# Mutating a minibinder against a DEAD/DEAH box helicase

The target was a DEAD/DEAH box helicase from Bacillota, possibly a single domain of it.

Target sequence: MTNKFEKFNLDKNIIKGLNNLRYEEPSKVQAEVIPYLLNKNDVIVKSKTGSGKTASFAIPLCENIDIEDNSVQGLIIVPTRELALQIKEEIQNIGRIKKVRCSAIFGKQPLKEQIAELKQRVHIVVATPGRIIDHIGRGTIDLSYIKYFIIDEA

Starting binder: MRAGGRLPVLPLDDDDPEDLREAEDELRAIRELLESPGPSPSEGLEGLDSDADEIRFVARFIARQRERRERRERRQ

Co-folded model of the target and the binder:
């Protein structure tokens, strides 16, 4: 029995994360998107909200994170707090063995807590537009090392 | 600038061809902002009237931060 995600030549720690999630075979969308995203920097992806396609971008994103670089390397913009939390959880599960760190940034959280979280080691940020723009205006987030900019919306 | 081909557009379930075309246009505009630093962020902050405007603002900010970083690194 083999994990069919192995055809993408993913890091063994990403494959272990997929096995823990019981992700054994890529969907049609995943099979088309994953190889494309694995080979690109400065990639912009647009996905409909609630389409169930988070793994299509989360897998190549987690694969391509340089874990030894403490900078934010992926930014995912989503329309709602609920979707931000769903995507964060998916990314954390896929990247758990590789030790990928992901933070969700949205309204209704105390701003000081988010500023403190952003000072820690964070590789990927999932954010609603209003709150990330607030951080930009305050100078509390460094996006100069972004390799992946993902727009997940309807 | 590397010859890269088109920005990926994630296939969407039951996509209307007009939705795909609109997505491609939006992604091309955002990519152009990422490759060419735009005006100062203070110039655009007050005019963020739509989700598309907010996303373009973020893309422009990324481009300017990356340009500042690259300029700083060249001096070393």
């Amino acid at each position: 029995m083999t994990n069919k995600f192995e055809k993408f030549n993913l890091d063994k720690n990403i494959i272990k994360g997929l096995n823990n999630l019981r992700y054994e075979e890529p969907s049609k969308v995943q099979a088309e998107v994953i190889p494309y995203l694995l080979n690109k920097n400065d990639v912009i992806v647009k996905s409909k909200t609630g389409s169930g396609k988070t793994a299509s971008f989360a897998i190549p994103l987690c694969e391509n994170i340089d874990i030894e670089d403490n900078s934010v390397q992926g930014l995912i913009i989503v329309p709602t707090r609920e979707l931000a939390l769903q995507i964060k959880e998916e990314i954390q599960n896929i990247g758990r063995i590789k030790k990928v760190r992901c933070s969700a940034i949205f309204g209704k959280q105390p701003l000081k807590e988010q500023i403190a979280e952003l000072k820690q080691r964070v590789h990927i940020v999932v954010a609603t537009p209003g709150r990330i723009i607030d951080h930009i205006g305050r100078g509390t987030i460094d996006l100069s090392y972004i390799k992946y900019f993902i727009i997940d919306e309807a | 600038m590397r010859a890269g081909g088109r920005l990926p557009v994630l296939p969407l379930d039951d996509d209307d061809p007009e939705d795909l075309r609109e997505a491609e246009d939006e992604l091309r505009a955002i990519r152009e902002l990422l490759e060419s630093p735009g005006p100062s962020p203070s110039e655009g902050l007050e005019g963020l009237d739509s989700d598309a405007d907010e996303i373009r603002f973020v893309a422009r900010f990324i481009a300017r931060q990356r340009e500042r970083r690259e300029r700083r690194e060249r001096r070393q």

All structures and binding effects here were computed, and only experiments could confirm them.

## 1. P8L

The binder mutation P8L was predicted to boost binding. In the binder's strand, proline had rested against target Y36. In a shifted pose, leucine packed against target V43, V45, F57 and I150 and formed a backbone hydrogen bond with I151. Proline lacks the amide hydrogen used in strand pairing, so freeing the backbone may have mattered as much as the new packing. This candidate became the incumbent.

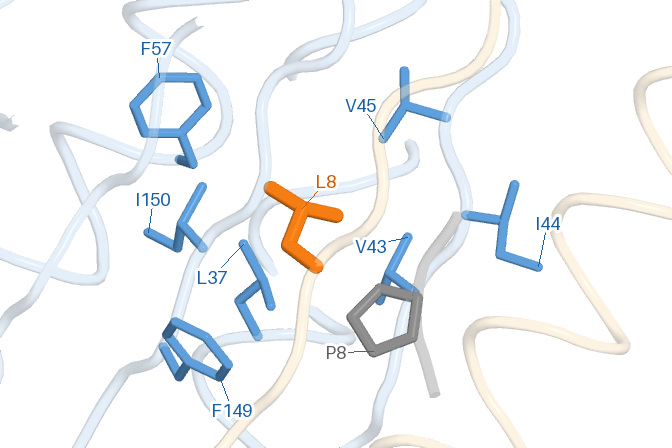
P8L near target V43, V45, F57 and I150, with the old side chain gray, the new one orange and target residues blue. Only one of the repeated predictions is pictured each time, with dashes for its possible hydrogen bonds; the text counts only contacts that most of the models share.

## 2. E24N

With E24N, predicted binding was weaker, and the incumbent stayed. In the binder's first helix, glutamate had lain against target I44, whereas asparagine made no lasting contact. The shorter side chain may have lacked the reach, although the whole pose also moved.

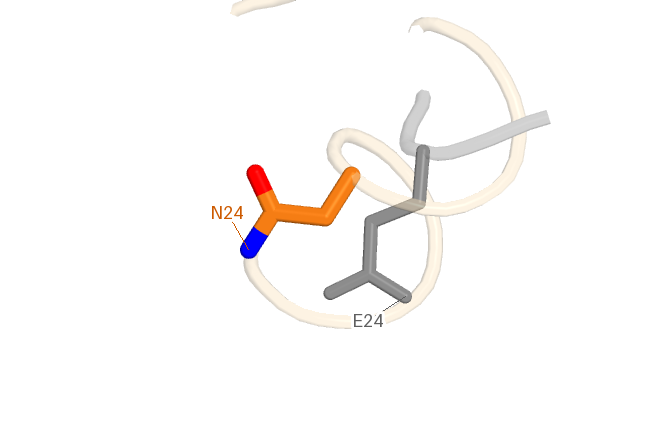
E24N, with no target residue near enough to draw.

## 3. V9I and E26A

Together, V9I and E26A were predicted to diminish binding greatly. Binder V9 had formed backbone hydrogen bonds with target V43 and V45; I9 instead packed against K46 as the strand changed partners. In the first helix, A26 removed a negative charge near target E153 but made no steady contact. Any electrostatic relief was apparently outweighed, though neither mutation could be blamed individually. The pair was dropped.

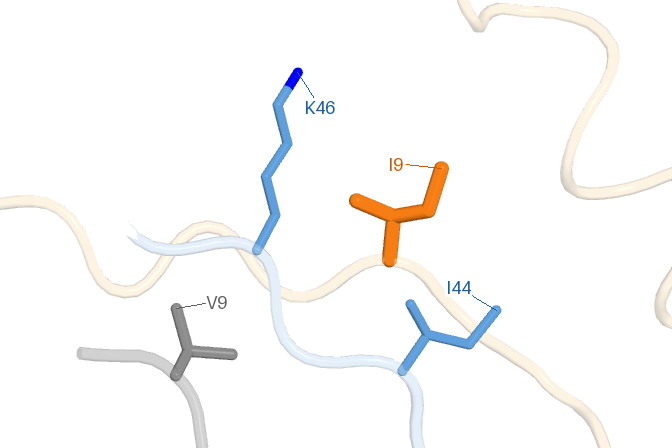
V9I beside target I44 and K46.

## 4. F61L and Q65E

F61L and Q65E, both in the binder's second helix, were predicted to destabilize the complex and were not kept. The smaller L61 still touched target I136 but lost L143. E65 retained only packing against target S144, giving up contact with D142 and L143 and hydrogen bonds to the L143 and S144 backbone. Glutamate cannot donate hydrogen bonds as glutamine does, which plausibly contributed.

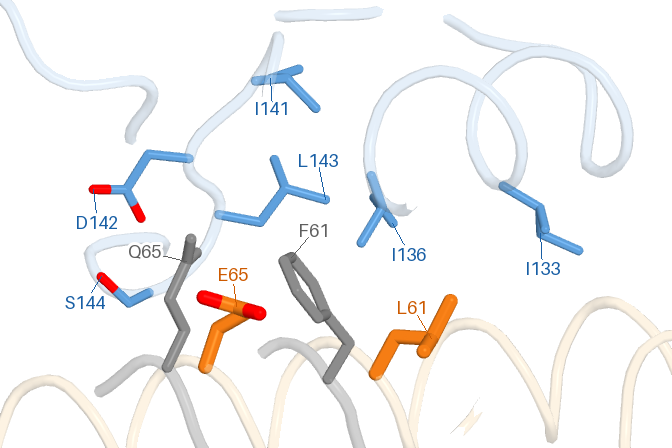
F61L and Q65E near target I136, D142, L143 and S144.

## 5. L10P and F57Y

Predicted binding was much weaker with L10P and F57Y, which were discarded. Binder L10 had packed against target V45, K53 and D152 and hydrogen-bonded to the I151 backbone. Proline merely grazed K53, and the pose shifted. In the second helix, binder Y57 preserved the contacts with target I133 and I136. Interrupted strand pairing was therefore the likelier cause, though it was not isolated.

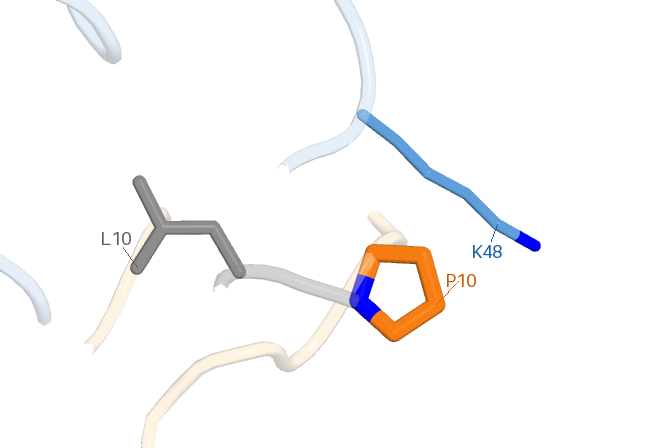
L10P beside target K48.

## 6. L12H

L12H left predicted binding essentially unchanged, and the incumbent stood. In the loop after the binder's strand, leucine had only brushed target S47. Histidine packed against target K48 in a shifted pose, but the added contact brought no net benefit.

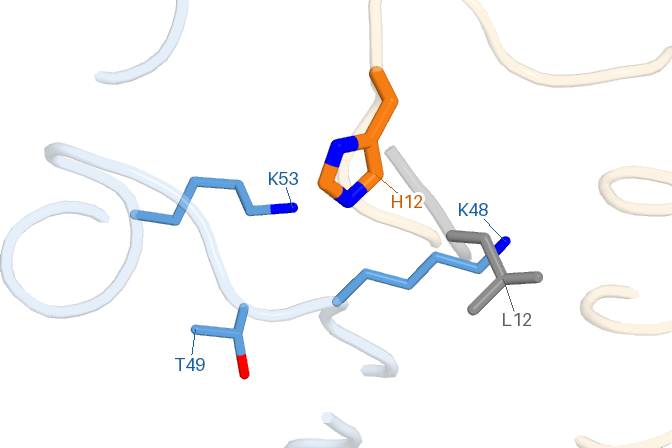
L12H near target K48, T49 and K53.

## 7. E73K

E73K made no appreciable difference to predicted binding and was not adopted. Near the end of the binder's second helix, glutamate had skimmed target Y145, and lysine had no steady partner. The position was probably too peripheral for a charge reversal to matter.

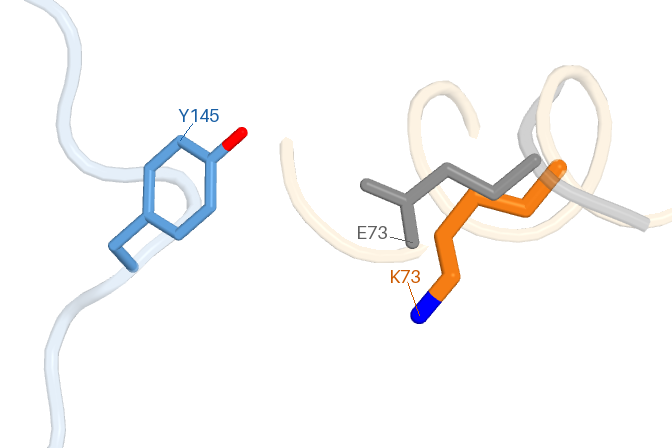
E73K beside target Y145.

## 8. R31V

R31V was predicted to be roughly neutral, so the incumbent remained. Valine in the first helix gave up a salt bridge to target D42 and scarcely touched it. Binder R6 formed a salt bridge with D42 instead, perhaps compensating.

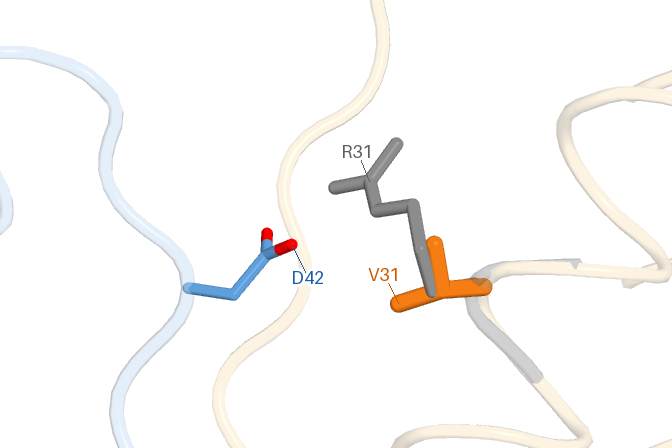
R31V beside target D42.

## 9. E26W

E26W was predicted to diminish binding and was set aside. Tryptophan removed the binder's negative charge near target E153 and packed against K46. However, the pose shifted, and binder D15 and A23 lost their respective contacts with target K46 and I44. As in the candidate containing E26A, removing an apparent repulsion came with a rearranged interface.

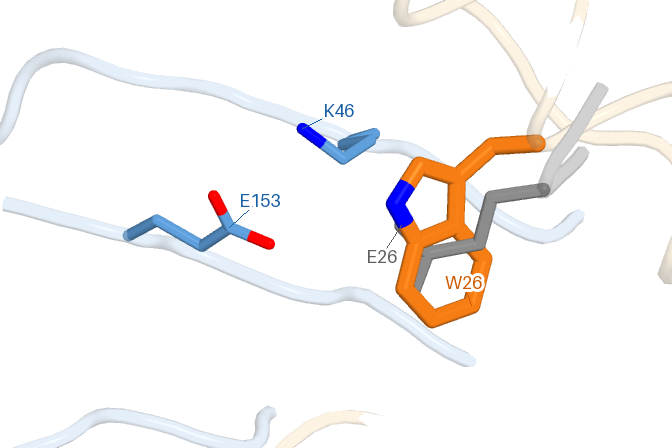
E26W near target K46 and E153.

## 10. L7F and E24D

The combination of L7F and E24D was predicted to destabilize the complex and was rejected. Binder L7 had hydrogen-bonded to the target V43 backbone and packed against I151; F7 lay against D42 and I44 as the strand repositioned. Binder D24, like N24, lost contact with target I44, again suggesting that this position needed length.

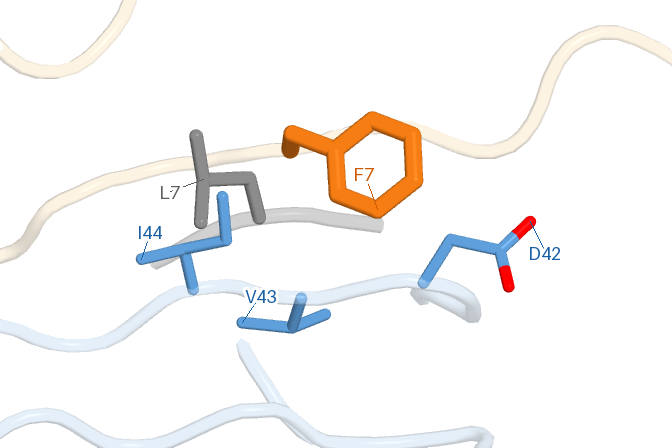
L7F near target D42, V43 and I44.

## 11. L7F and L10A

Pairing L7F with L10A kept predicted binding about level, and the incumbent held. Binder F7 packed against target D42, V43 and I44. A10 exchanged leucine's contacts for packing against target Y36 and backbone hydrogen bonds with I44 and K46. Alanine can still pair as a strand, and this alternative arrangement apparently served about as well.

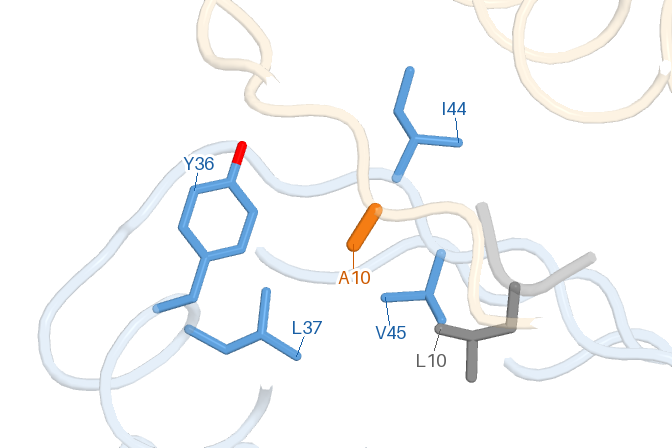
L10A near target Y36, L37, I44 and V45.

## 12. V9I and L10I

Predicted binding was stronger with V9I and L10I. Binder I9 kept its backbone hydrogen bonds with target V43 and V45 and added packing against I151. I10 kept leucine's contacts, reached target F57 and gained a backbone hydrogen bond with E153. Isoleucine is hydrophobic and favors strands, so the pair may have reinforced the existing pairing.

The salt bridge from binder D15 to target K46 disappeared here too, so its loss alone was a poor explanation for earlier setbacks. Both mutations entered the incumbent.

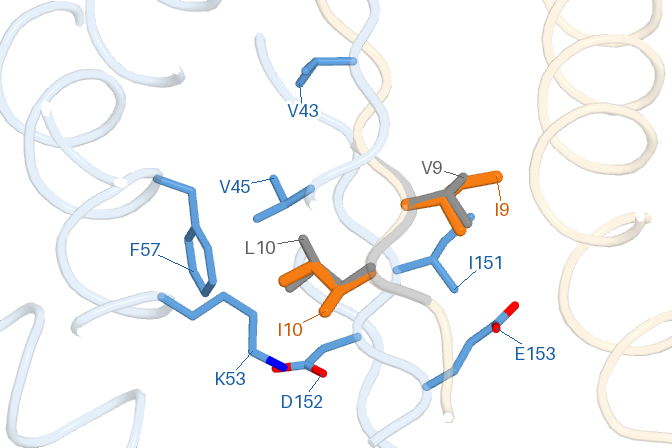
V9I and L10I near target V43, V45, F57, I151 and E153.

## 13. R31Y

R31Y was predicted to destabilize the complex severely and was discarded. Tyrosine lost the salt bridge to target D42, while binder R6 lost target L37 and binder L7 lost its packing against D42. Valine had surrendered the same salt bridge harmlessly in the previous incumbent, so the ring may have disturbed the strand. The contacts did not fully explain so large an effect.

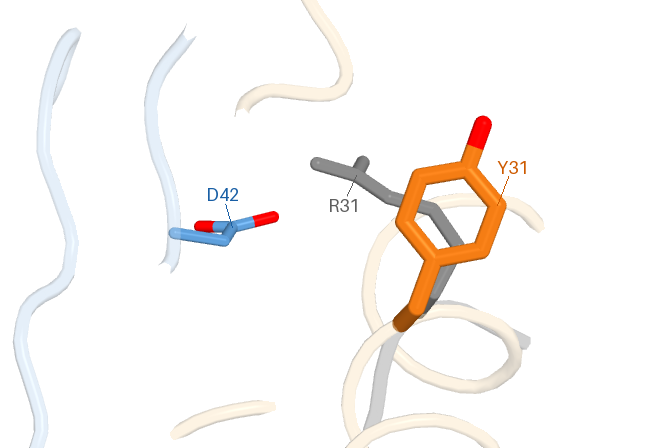
R31Y beside target D42.

## 14. G5K, E24S and L34F

G5K, E24S and L34F were together predicted to diminish binding sharply, and none was retained. Just before the binder's strand, K5 packed against target D42, which glycine had only grazed. In the first helix, F34 kept target F149 and added I44, while S24 lost I44. The pose shifted, and binder R6 lost target L37 and K40. Shortening residue 24 again accompanied a setback, but its share was unknown.

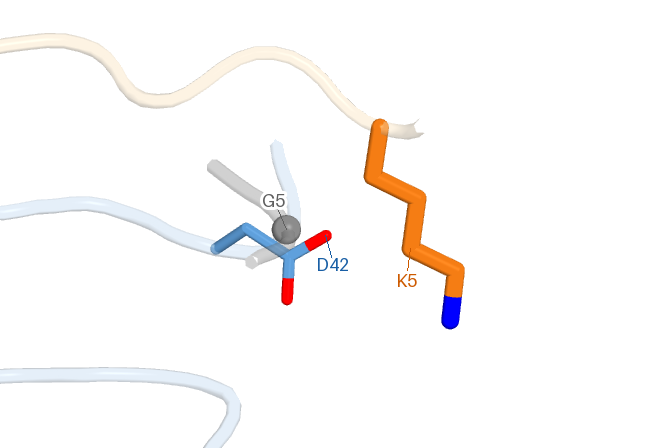
G5K beside target D42.

## 15. I10D, Q65R and E73F

With I10D, Q65R and E73F, predicted binding was far weaker, and the incumbent stayed. No reliable pose emerged, so new contacts could not be assigned. Aspartate put a charge where binder I10 had met hydrophobic V45 and F57 and acidic D152 on the target, a plausible mismatch. In the second helix, R65 replaced a glutamine that had hydrogen-bonded to the target backbone, and F73 altered a marginal contact with target Y145. Either could also have contributed.

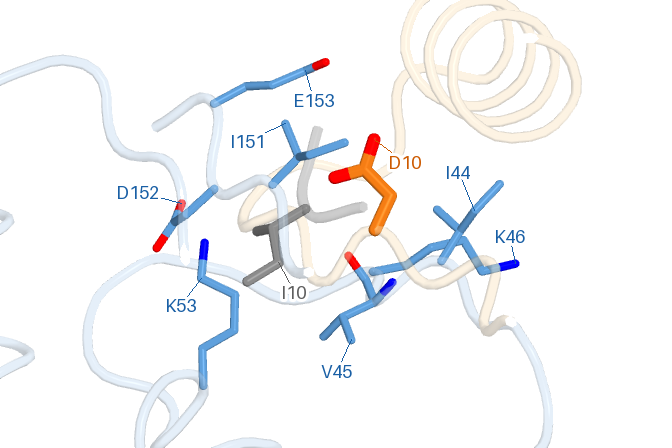
I10D, laid onto the earlier pose, near target V45, K53, I151 and D152.

## 16. L8A, L12P and E54R

L8A, L12P and E54R were jointly predicted to stabilize the complex. Binder A8 gave up packing against target L37, V43 and V45 but kept I150 and the backbone hydrogen bonds with F149 and I151, suggesting that pairing mattered more than bulk. P12 packed against target E153, and binder D13 and D14 gained hydrogen bonds with target T49 and K46, respectively, perhaps because proline stiffened their loop. In the second helix, R54 touched target P129 and I133, as glutamate had. No mutation could be credited alone, and all three joined the incumbent.

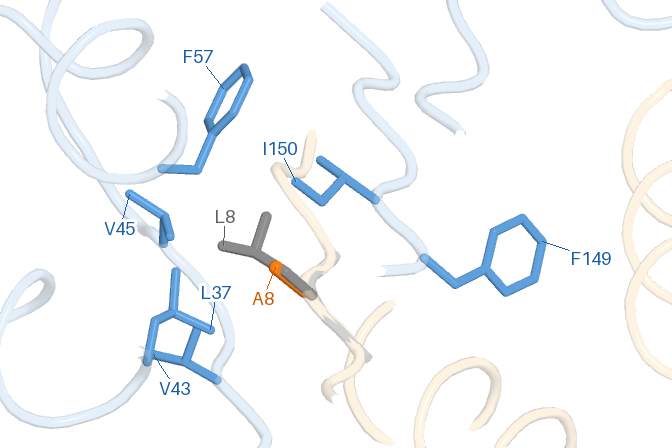
L8A near target L37, V43, V45, F149 and I150.

## 17. R6P and D51F

Predicted binding hardly changed with R6P and D51F, leaving the incumbent in place. In the strand, P6 removed a positive charge near target K40 but lost L37 and a backbone hydrogen bond with K147, keeping the one with F149. In the second helix, F51 extended aspartate's contact with target P129 to I77, V78, P79, I151 and E153. Gains and losses might have cancelled, or both might have been minor.

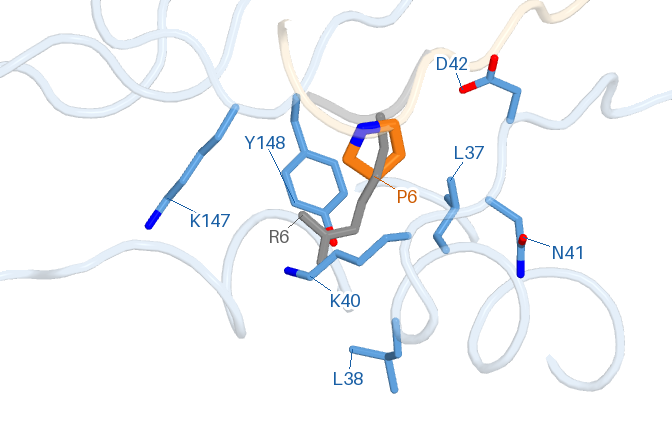
R6P near target L37, K40, K147 and Y148.

## 18. D51F

Alone, D51F was also predicted to be about neutral and was not adopted. Binder F51 again packed against target I77, V78, P79, P129 and I151. The contacts did not explain why covering this hydrophobic patch brought no gain. The result also implied that R6P had cost little.

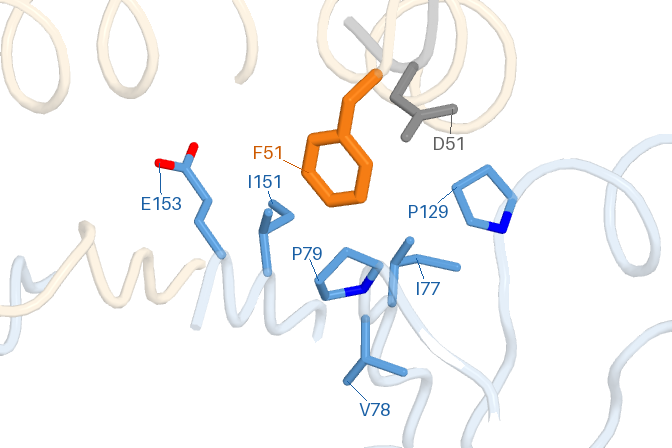
D51F near target I77, V78, P79, P129 and I151.

## What the predictions favored

The best design was candidate 16, which differed from the start by P8A, V9I, L10I, L12P and E54R. Its interface was modelled with confidence, and its predicted binding was far stronger than the starting binder's.

Final binder: MRAGGRLAIIPPDDDDPEDLREAEDELRAIRELLESPGPSPSEGLEGLDSDADRIRFVARFIARQRERRERRERRQ

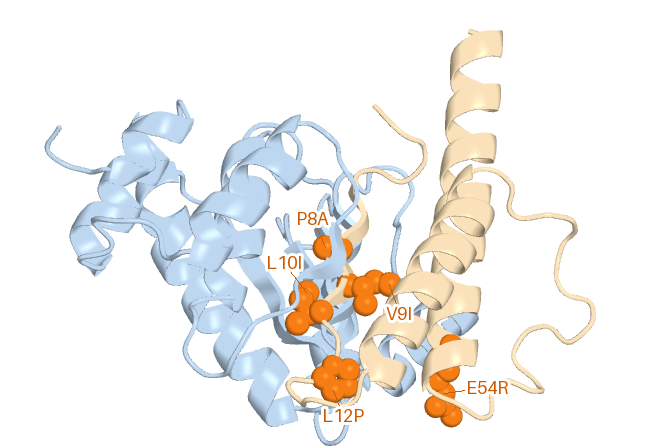
The final complex, with the target pale blue, the binder pale orange and side chains that differ from the start as orange spheres.

Above all, the predictions favored a binder strand at positions 7–10 that paired with target V43 and V45 on one side and F149, I151 and E153 on the other. Leucine or alanine served at 8, and isoleucines together at 9 and 10. Proline was disfavored at 8, and candidates with proline or aspartate at 10 fared badly, whereas proline was accommodated at the flanking positions 6 and 12.

In the binder's first helix, the predictions favored keeping the long E24 against target I44, retaining E26 despite nearby target E153, and avoiding tyrosine at 31. In the second, they favored keeping the large hydrophobic F61 against target I136 and L143, together with the hydrogen-bond donor Q65 against the L143 and S144 backbone. Extra hydrophobic bulk at 51 and charge reversal at 73 offered no predicted advantage, and added contacts were a poor bargain when they came with a displaced strand.